Mutating a minibinder against a Leptotrichiaceae DUF370 protein

The starting design was a 66-residue minibinder that laid two helices against a DUF370 domain-containing protein from Leptotrichiaceae. All structures and binding outcomes here were computed, and nothing was measured.

Target: MYIYIENNNFIPLKDIILIIEHSDFVKDKKNRDYLNKYRKKIIDLSRKEPRTIIMTNEFIYISSYTNRALKMRAEEMENLKNL

Starting binder: DDDFSSDTKPSVPFAQVVVNILRTSKASPEEKRRAARKLMEIFKDDPNAAEVFSILMPFLQELDDD

A model of the two together, with the target as the first chain:
């Protein structure tokens, strides 16, 4: 079961650990340093401005969709899986 | 050493980063519990599962203490 993120990219729902606002994430210097250290694991899908970071078991995705929109998509897919 | 070149599986340092983010996040306690449980599921078959759980269980206990 997959969740659509952006730009025709889909992520396995089981791989998603955390969906957080980009602004909240980058406020902490330790998080910014983490992104710089792991730049090759970053998949930037944002076309306009980064709004959401999606942390998975393999990659860190950056999307221009809002945190709420992506969380709602993940919850909808999770509910279907439980049916 | 180069952590970047390690395998694609999540590592113990990665789990610690996620917990640090959750501690400072505006997310609700319910959202934080959900994220921690997903981490535990991802690591349950990992050789380092016990170490990751030792990081996550105190965090979950803190959330439940209200």
């Amino acid at each position: 079961m997959y969740i659509y993120i952006e730009n025709n990219n889909f992520i396995p729902l089981k791989d998603i650990i955390l969906i957080i606002e980009h602004s909240d994430f980058v406020k902490d210097k330790k998080n910014r340093d983490y992104l710089n250290k792991y730049r090759k694991k970053i998949i930037d899908l944002s076309r306009k401005e980064p709004r959401t970071i999606i942390m998975t078991n393999e990659f860190i995705y950056i999307s221009s969709y809002t945190n709420r929109a992506l969380k709602m998509r993940a919850e909808e897919m999770e509910n279907l899986k439980n049916l | 050493d180069d952590d970047f070149s390690s395998d694609t599986k999540p590592s113990v340092p990665f789990a610690q980063v996620v917990v640090n983010i959750l501690r400072t996040s505006k997310a609700s306690p319910e959202e934080k519990r959900r994220a921690a449980r997903k981490l535990m599921e991802i690591f349950k078959d990992d050789p380092n599962a016990a170490e990751v759980f030792s990081i996550l269980m105190p965090f979950l206990q803190e959330l439940d203490d209200d």

On binder helix 1, F14, V17, I21 and L22 covered a hydrophobic patch of target I17, L18, F25, Y34 and M55. Helix 2 set L39 and I42 against target I17, while its E31, R34 and K38 formed salt bridges with target K71, E75 and E78. Each step mutated the parent sequence, meaning the best binder so far.

The first step, I21N, ranked better and was kept. Isoleucine had rested against target L18, F25 and M55. In a shifted pose, asparagine touched target I20 and F25 and hydrogen-bonded to N31, while binder V18 picked up target M55. The amide probably paid off by finding a polar partner while its neighbours covered the hydrophobic surface.

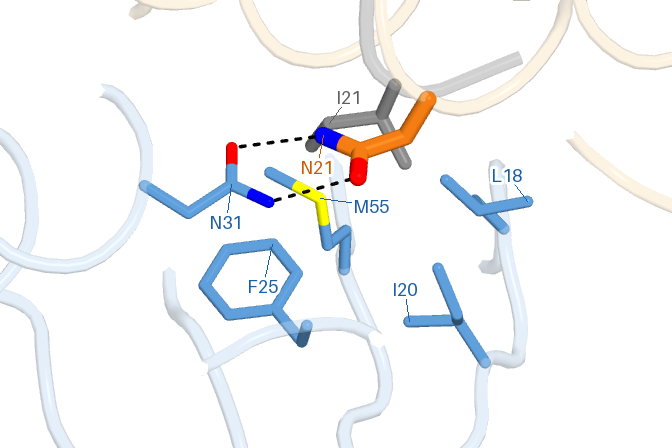
I21N with target L18, I20, F25, N31 and M55, with the old side chain gray, the new one orange and target residues blue. These views use one predicted model apiece and draw its polar contacts as dashes; the discussion ignores those that don't recur across predictions.

V17H ranked far worse. Valine had nestled against target F25 and Y34, and with histidine the binder could not be placed reliably. A larger, polar ring may have fitted poorly beside those aromatics.

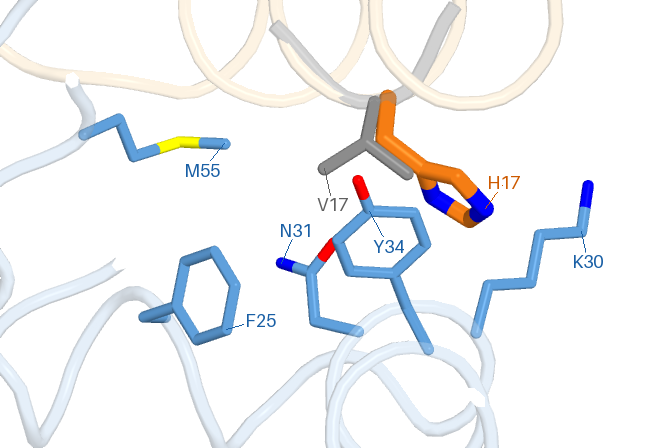
V17H with target F25, K30, N31, Y34 and M55.

N20H left the ranking about the same and was not kept. Histidine preserved the hydrogen bond to target D28 and added contact with D28 and K30, to no evident benefit.

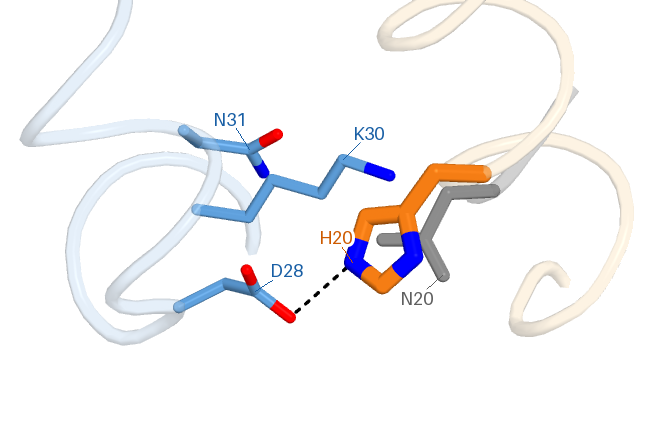
N20H beside target D28, K30 and N31.

Combining F14L, V17I and I42V made little difference, so the parent sequence stayed. Leucine gave up target Y34 and M55, isoleucine reached both, and valine retained target I17 and N57. Hydrophobic contact seemed mostly to have been redistributed.

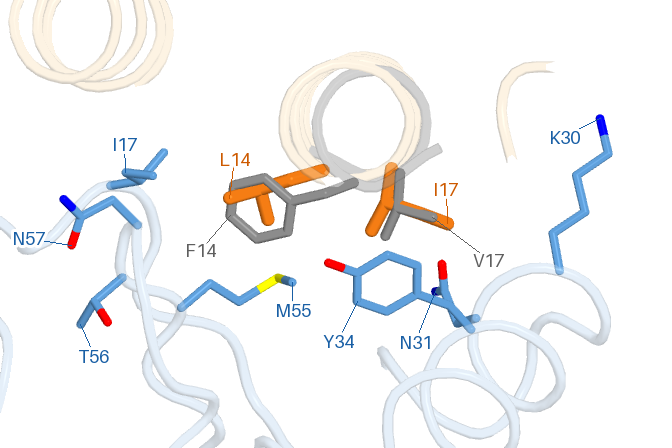
V17I and F14L near target I17, N31, Y34, M55 and N57.

N20S with K38E ranked far worse, and no dependable pose emerged. In the parent sequence, N20 had hydrogen-bonded to target D28, and K38 to the backbone of target L13 and I16. Glutamate cannot donate to backbone carbonyls as lysine does, a plausible cause, though the shorter serine may have contributed.

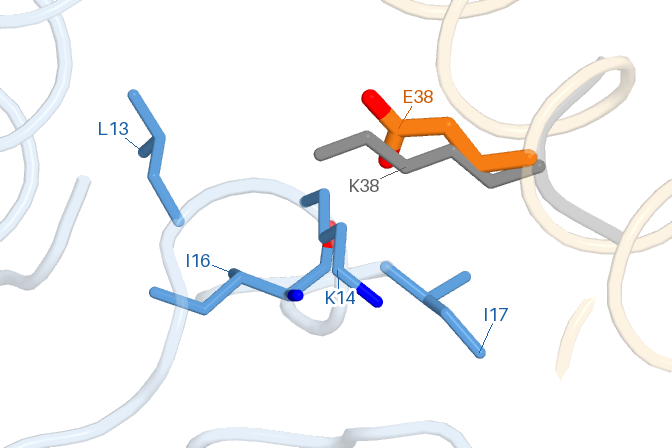
K38E laid onto the earlier pose, with target L13, K14, I16 and I17.

The step carrying D7E, P13R and I42Y also ranked far worse, leaving the binding mode uncertain. Binder D7 and P13 had only grazed the target, whereas I42 had leaned on target I17 and N57. Tyrosine could have crowded that site, or arginine could have been repelled by nearby target lysines, but neither was tried alone.

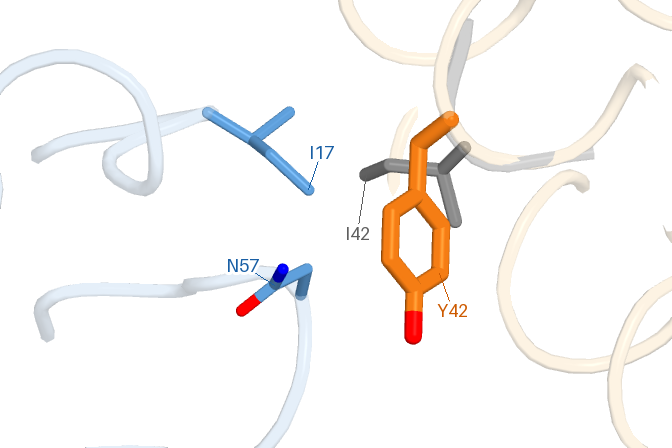
I42Y laid onto the earlier pose, with target I17 and N57.

D2P, P13D and N20H together ranked better and became the parent sequence. Where proline had skimmed target Y34 and Y38, aspartate lay against both, hydrogen-bonded to Y38 and formed a salt bridge with K37. Binder H20 again met target D28 and K30, and position 2 made no lasting contact. Since N20H alone had been neutral, the well-partnered carboxylate was the likeliest contributor, though it was not isolated.

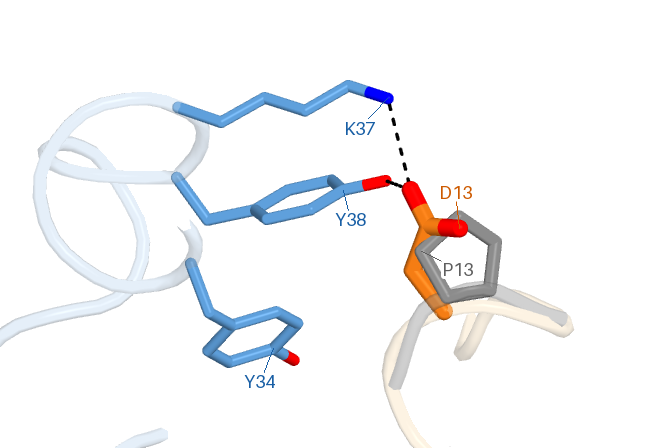
P13D with target Y34, K37 and Y38.

A set of tyrosines, T8Y, H20Y and K38Y, ranked worse. Binder Y8 gained a hydrogen bond to target Y34, and Y20 held target D28 but let go of K30. At binder position 38, the bonds to the backbone of target L13 and I16 disappeared, along with the salt bridge to E78. Those losses may have outweighed the new loop contacts.

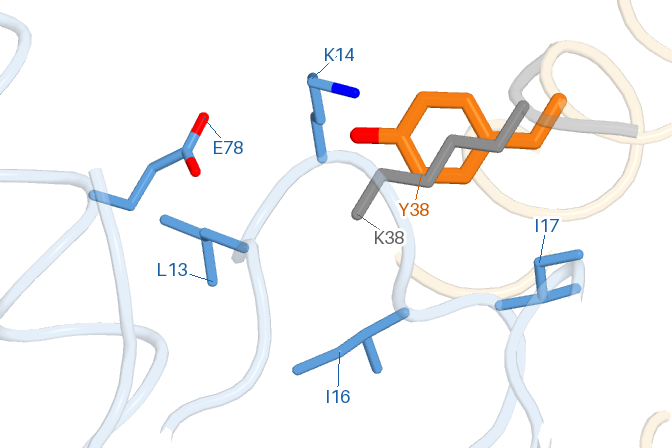
K38Y with target L13, K14, I16, I17 and E78.

With F14W, R34S and K38E, the design ranked far worse. Tryptophan retained most of phenylalanine's contacts and hydrogen-bonded to the backbone of target T56. Helix 2, however, lost its salt bridges to target E75 and E78 and lysine's backbone bonds. Facing that acidic stretch with a negative charge was probably costly.

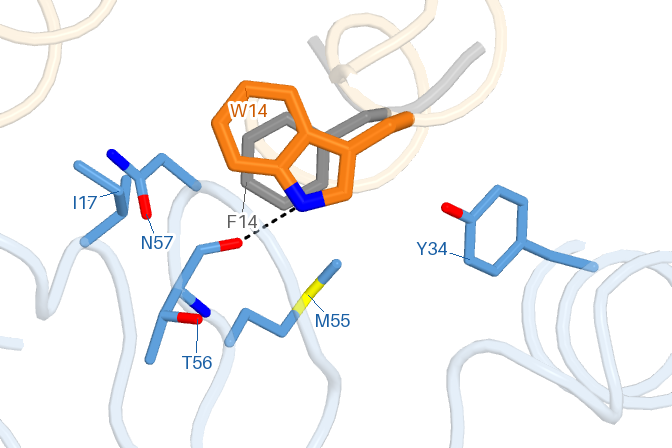
F14W among target I17, Y34, M55, T56 and N57.

F14Y plus R34A ranked level with the parent sequence and was set aside. Tyrosine bonded to the backbone of target T56 but left I17 and N57, and alanine dropped the salt bridge to target E75. That bridge looked dispensable, unless the two mutations offset each other.

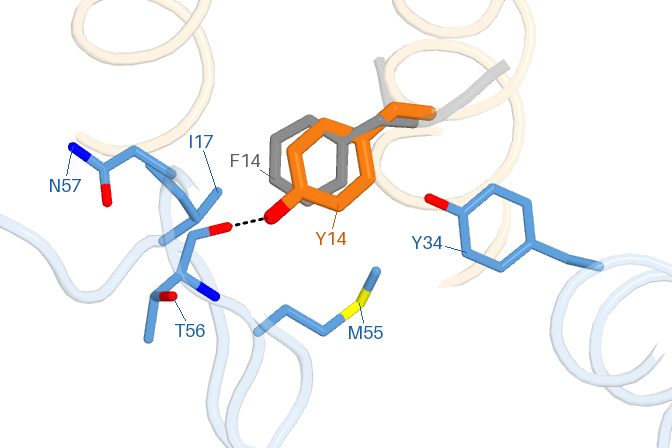
F14Y among target I17, Y34, M55, T56 and N57.

V18L, H20W and L39V brought no real change and were not carried forward. Leucine traded target M55 for L18, tryptophan kept target D28 and K30, and valine still reached target I17. These positions appeared to tolerate changes in size.

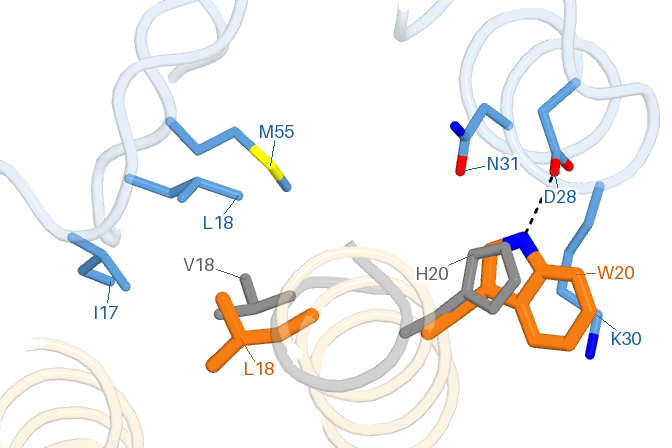
H20W and V18L with target I17, L18, D28, K30 and M55.

On its own, F14L ranked better and entered the parent sequence. Phenylalanine had touched target I17, Y34, M55, T56 and N57, of which leucine kept only N57. Elsewhere, binder P10 met target Y38, V17 met target N31, and E31 paired with target K71, although other contacts were lost. The smaller side chain may have let the helices settle differently, but the contacts did not clearly explain the gain. The earlier, neutral step containing F14L had involved other mutations and a different parent sequence.

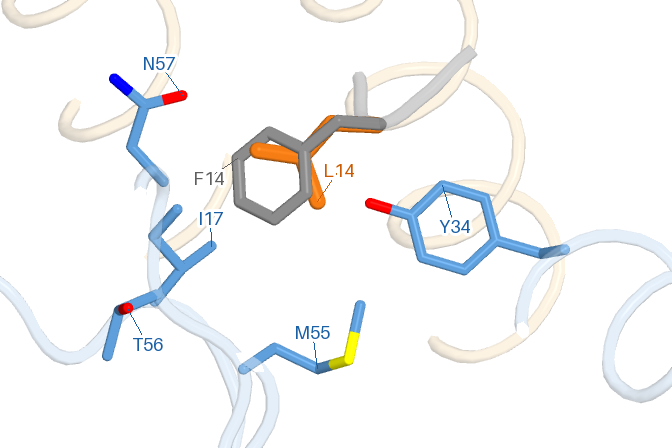
F14L among target I17, Y34, M55, T56 and N57.

After L39A the ranking was essentially unchanged, and leucine stayed. Even alanine touched target I17, suggesting that little bulk was needed there.

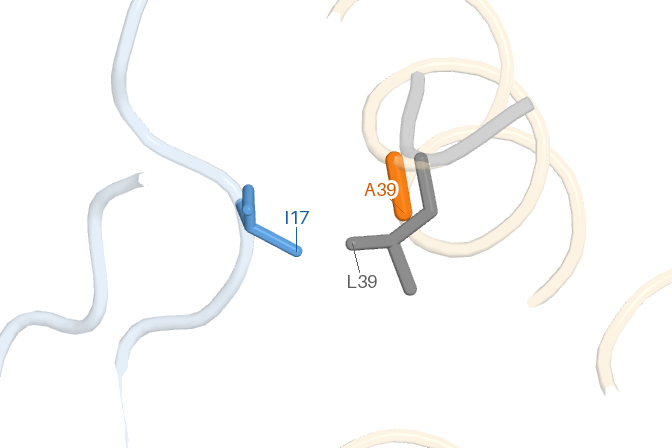
L39A next to target I17.

I42N with D66Q ranked better, and both were kept. Isoleucine had lain against target I17 and N57, whereas asparagine hydrogen-bonded to target N57 and the backbone of K14. An amide can both donate and accept hydrogen bonds, which plausibly suited this polar border of the patch. Binder position 66 had no persistent contact before or after, making I42N the more likely cause.

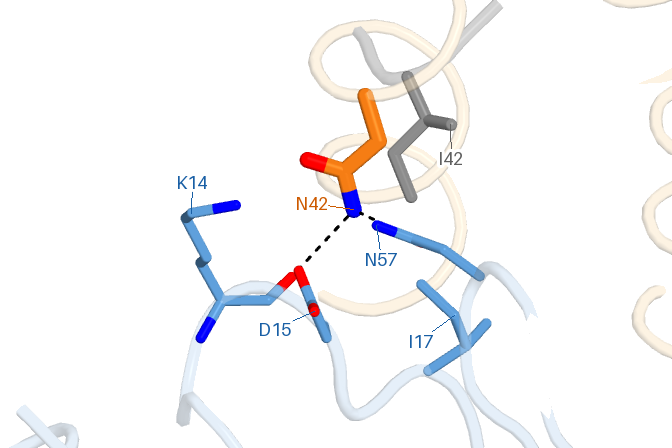
I42N with target K14, D15, I17 and N57.

The combination of P10E, R34A and F43Y ranked worse. Glutamate stayed against target Y38 and added a salt bridge to K41, but alanine gave up target E75 and tyrosine only brushed target N57, where phenylalanine had rested. Binder N42 also lost its bond to the backbone of target K14. Because R34A had been tolerated in an earlier pairing, the disturbance around binder N42 was a reasonable suspect.

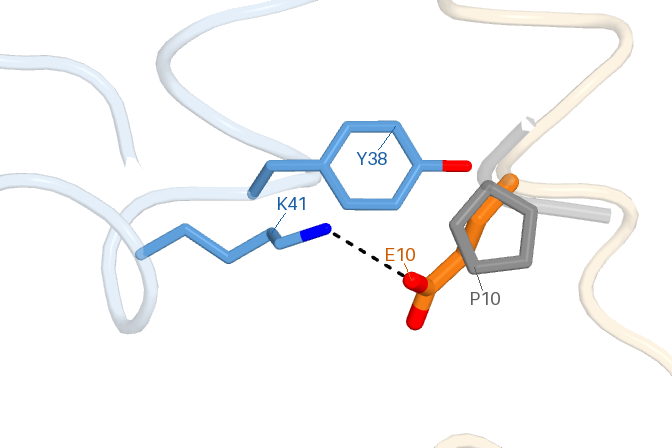
P10E with target Y38 and K41.

V17I ranked about the same as the parent sequence and was not adopted. It kept valine's contacts with target N31 and Y34 and added K30, without apparent advantage.

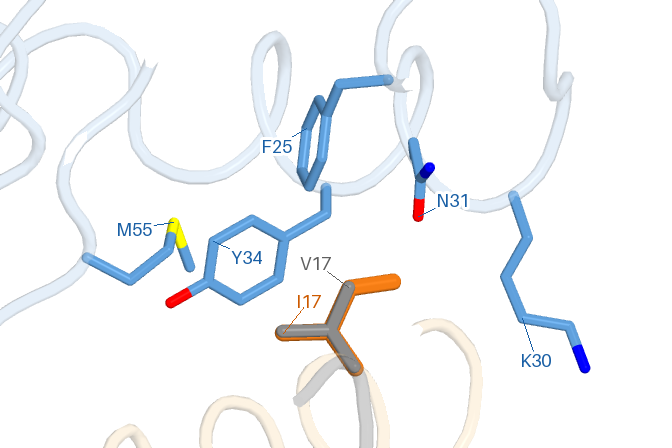
V17I with target F25, K30, N31, Y34 and M55.

The best design carried D2P, P13D, F14L, N20H, I21N, I42N and D66Q. It ranked far better than the start, and its interface was predicted with confidence.

Final binder: DPDFSSDTKPSVDLAQVVVHNLRTSKASPEEKRRAARKLMENFKDDPNAAEVFSILMPFLQELDDQ

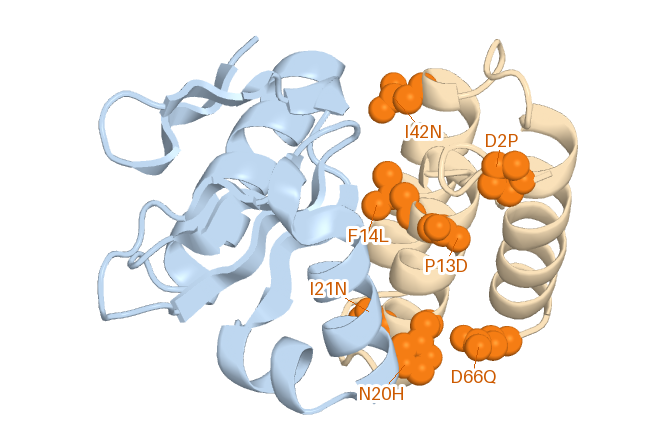
The final complex, with the target pale blue, the binder pale orange and side chains that differ from the start as orange spheres.

Overall, the predictions favored modest hydrophobic side chains in the middle of the interface: binder V18, L22, A35 and L39 over target I17 and L18, valine or isoleucine at binder position 17 against target Y34, and leucine at binder position 14. Around them, they favored polar groups with specific partners. Binder N21 paired with target N31, D13 with target K37 and Y38, N42 with target N57 and the K14 backbone, and K38 with target E78 and the L13 and I16 backbone. Binder position 20 accepted several side chains that hydrogen-bonded to target D28.

The clearest thing to avoid was histidine at binder position 17. Every variant that replaced binder K38 also ranked worse, especially with glutamate, as did the one containing P13R and I42Y, though these mutations always came with others. Extra bulk or added contacts did not reliably improve predicted binding.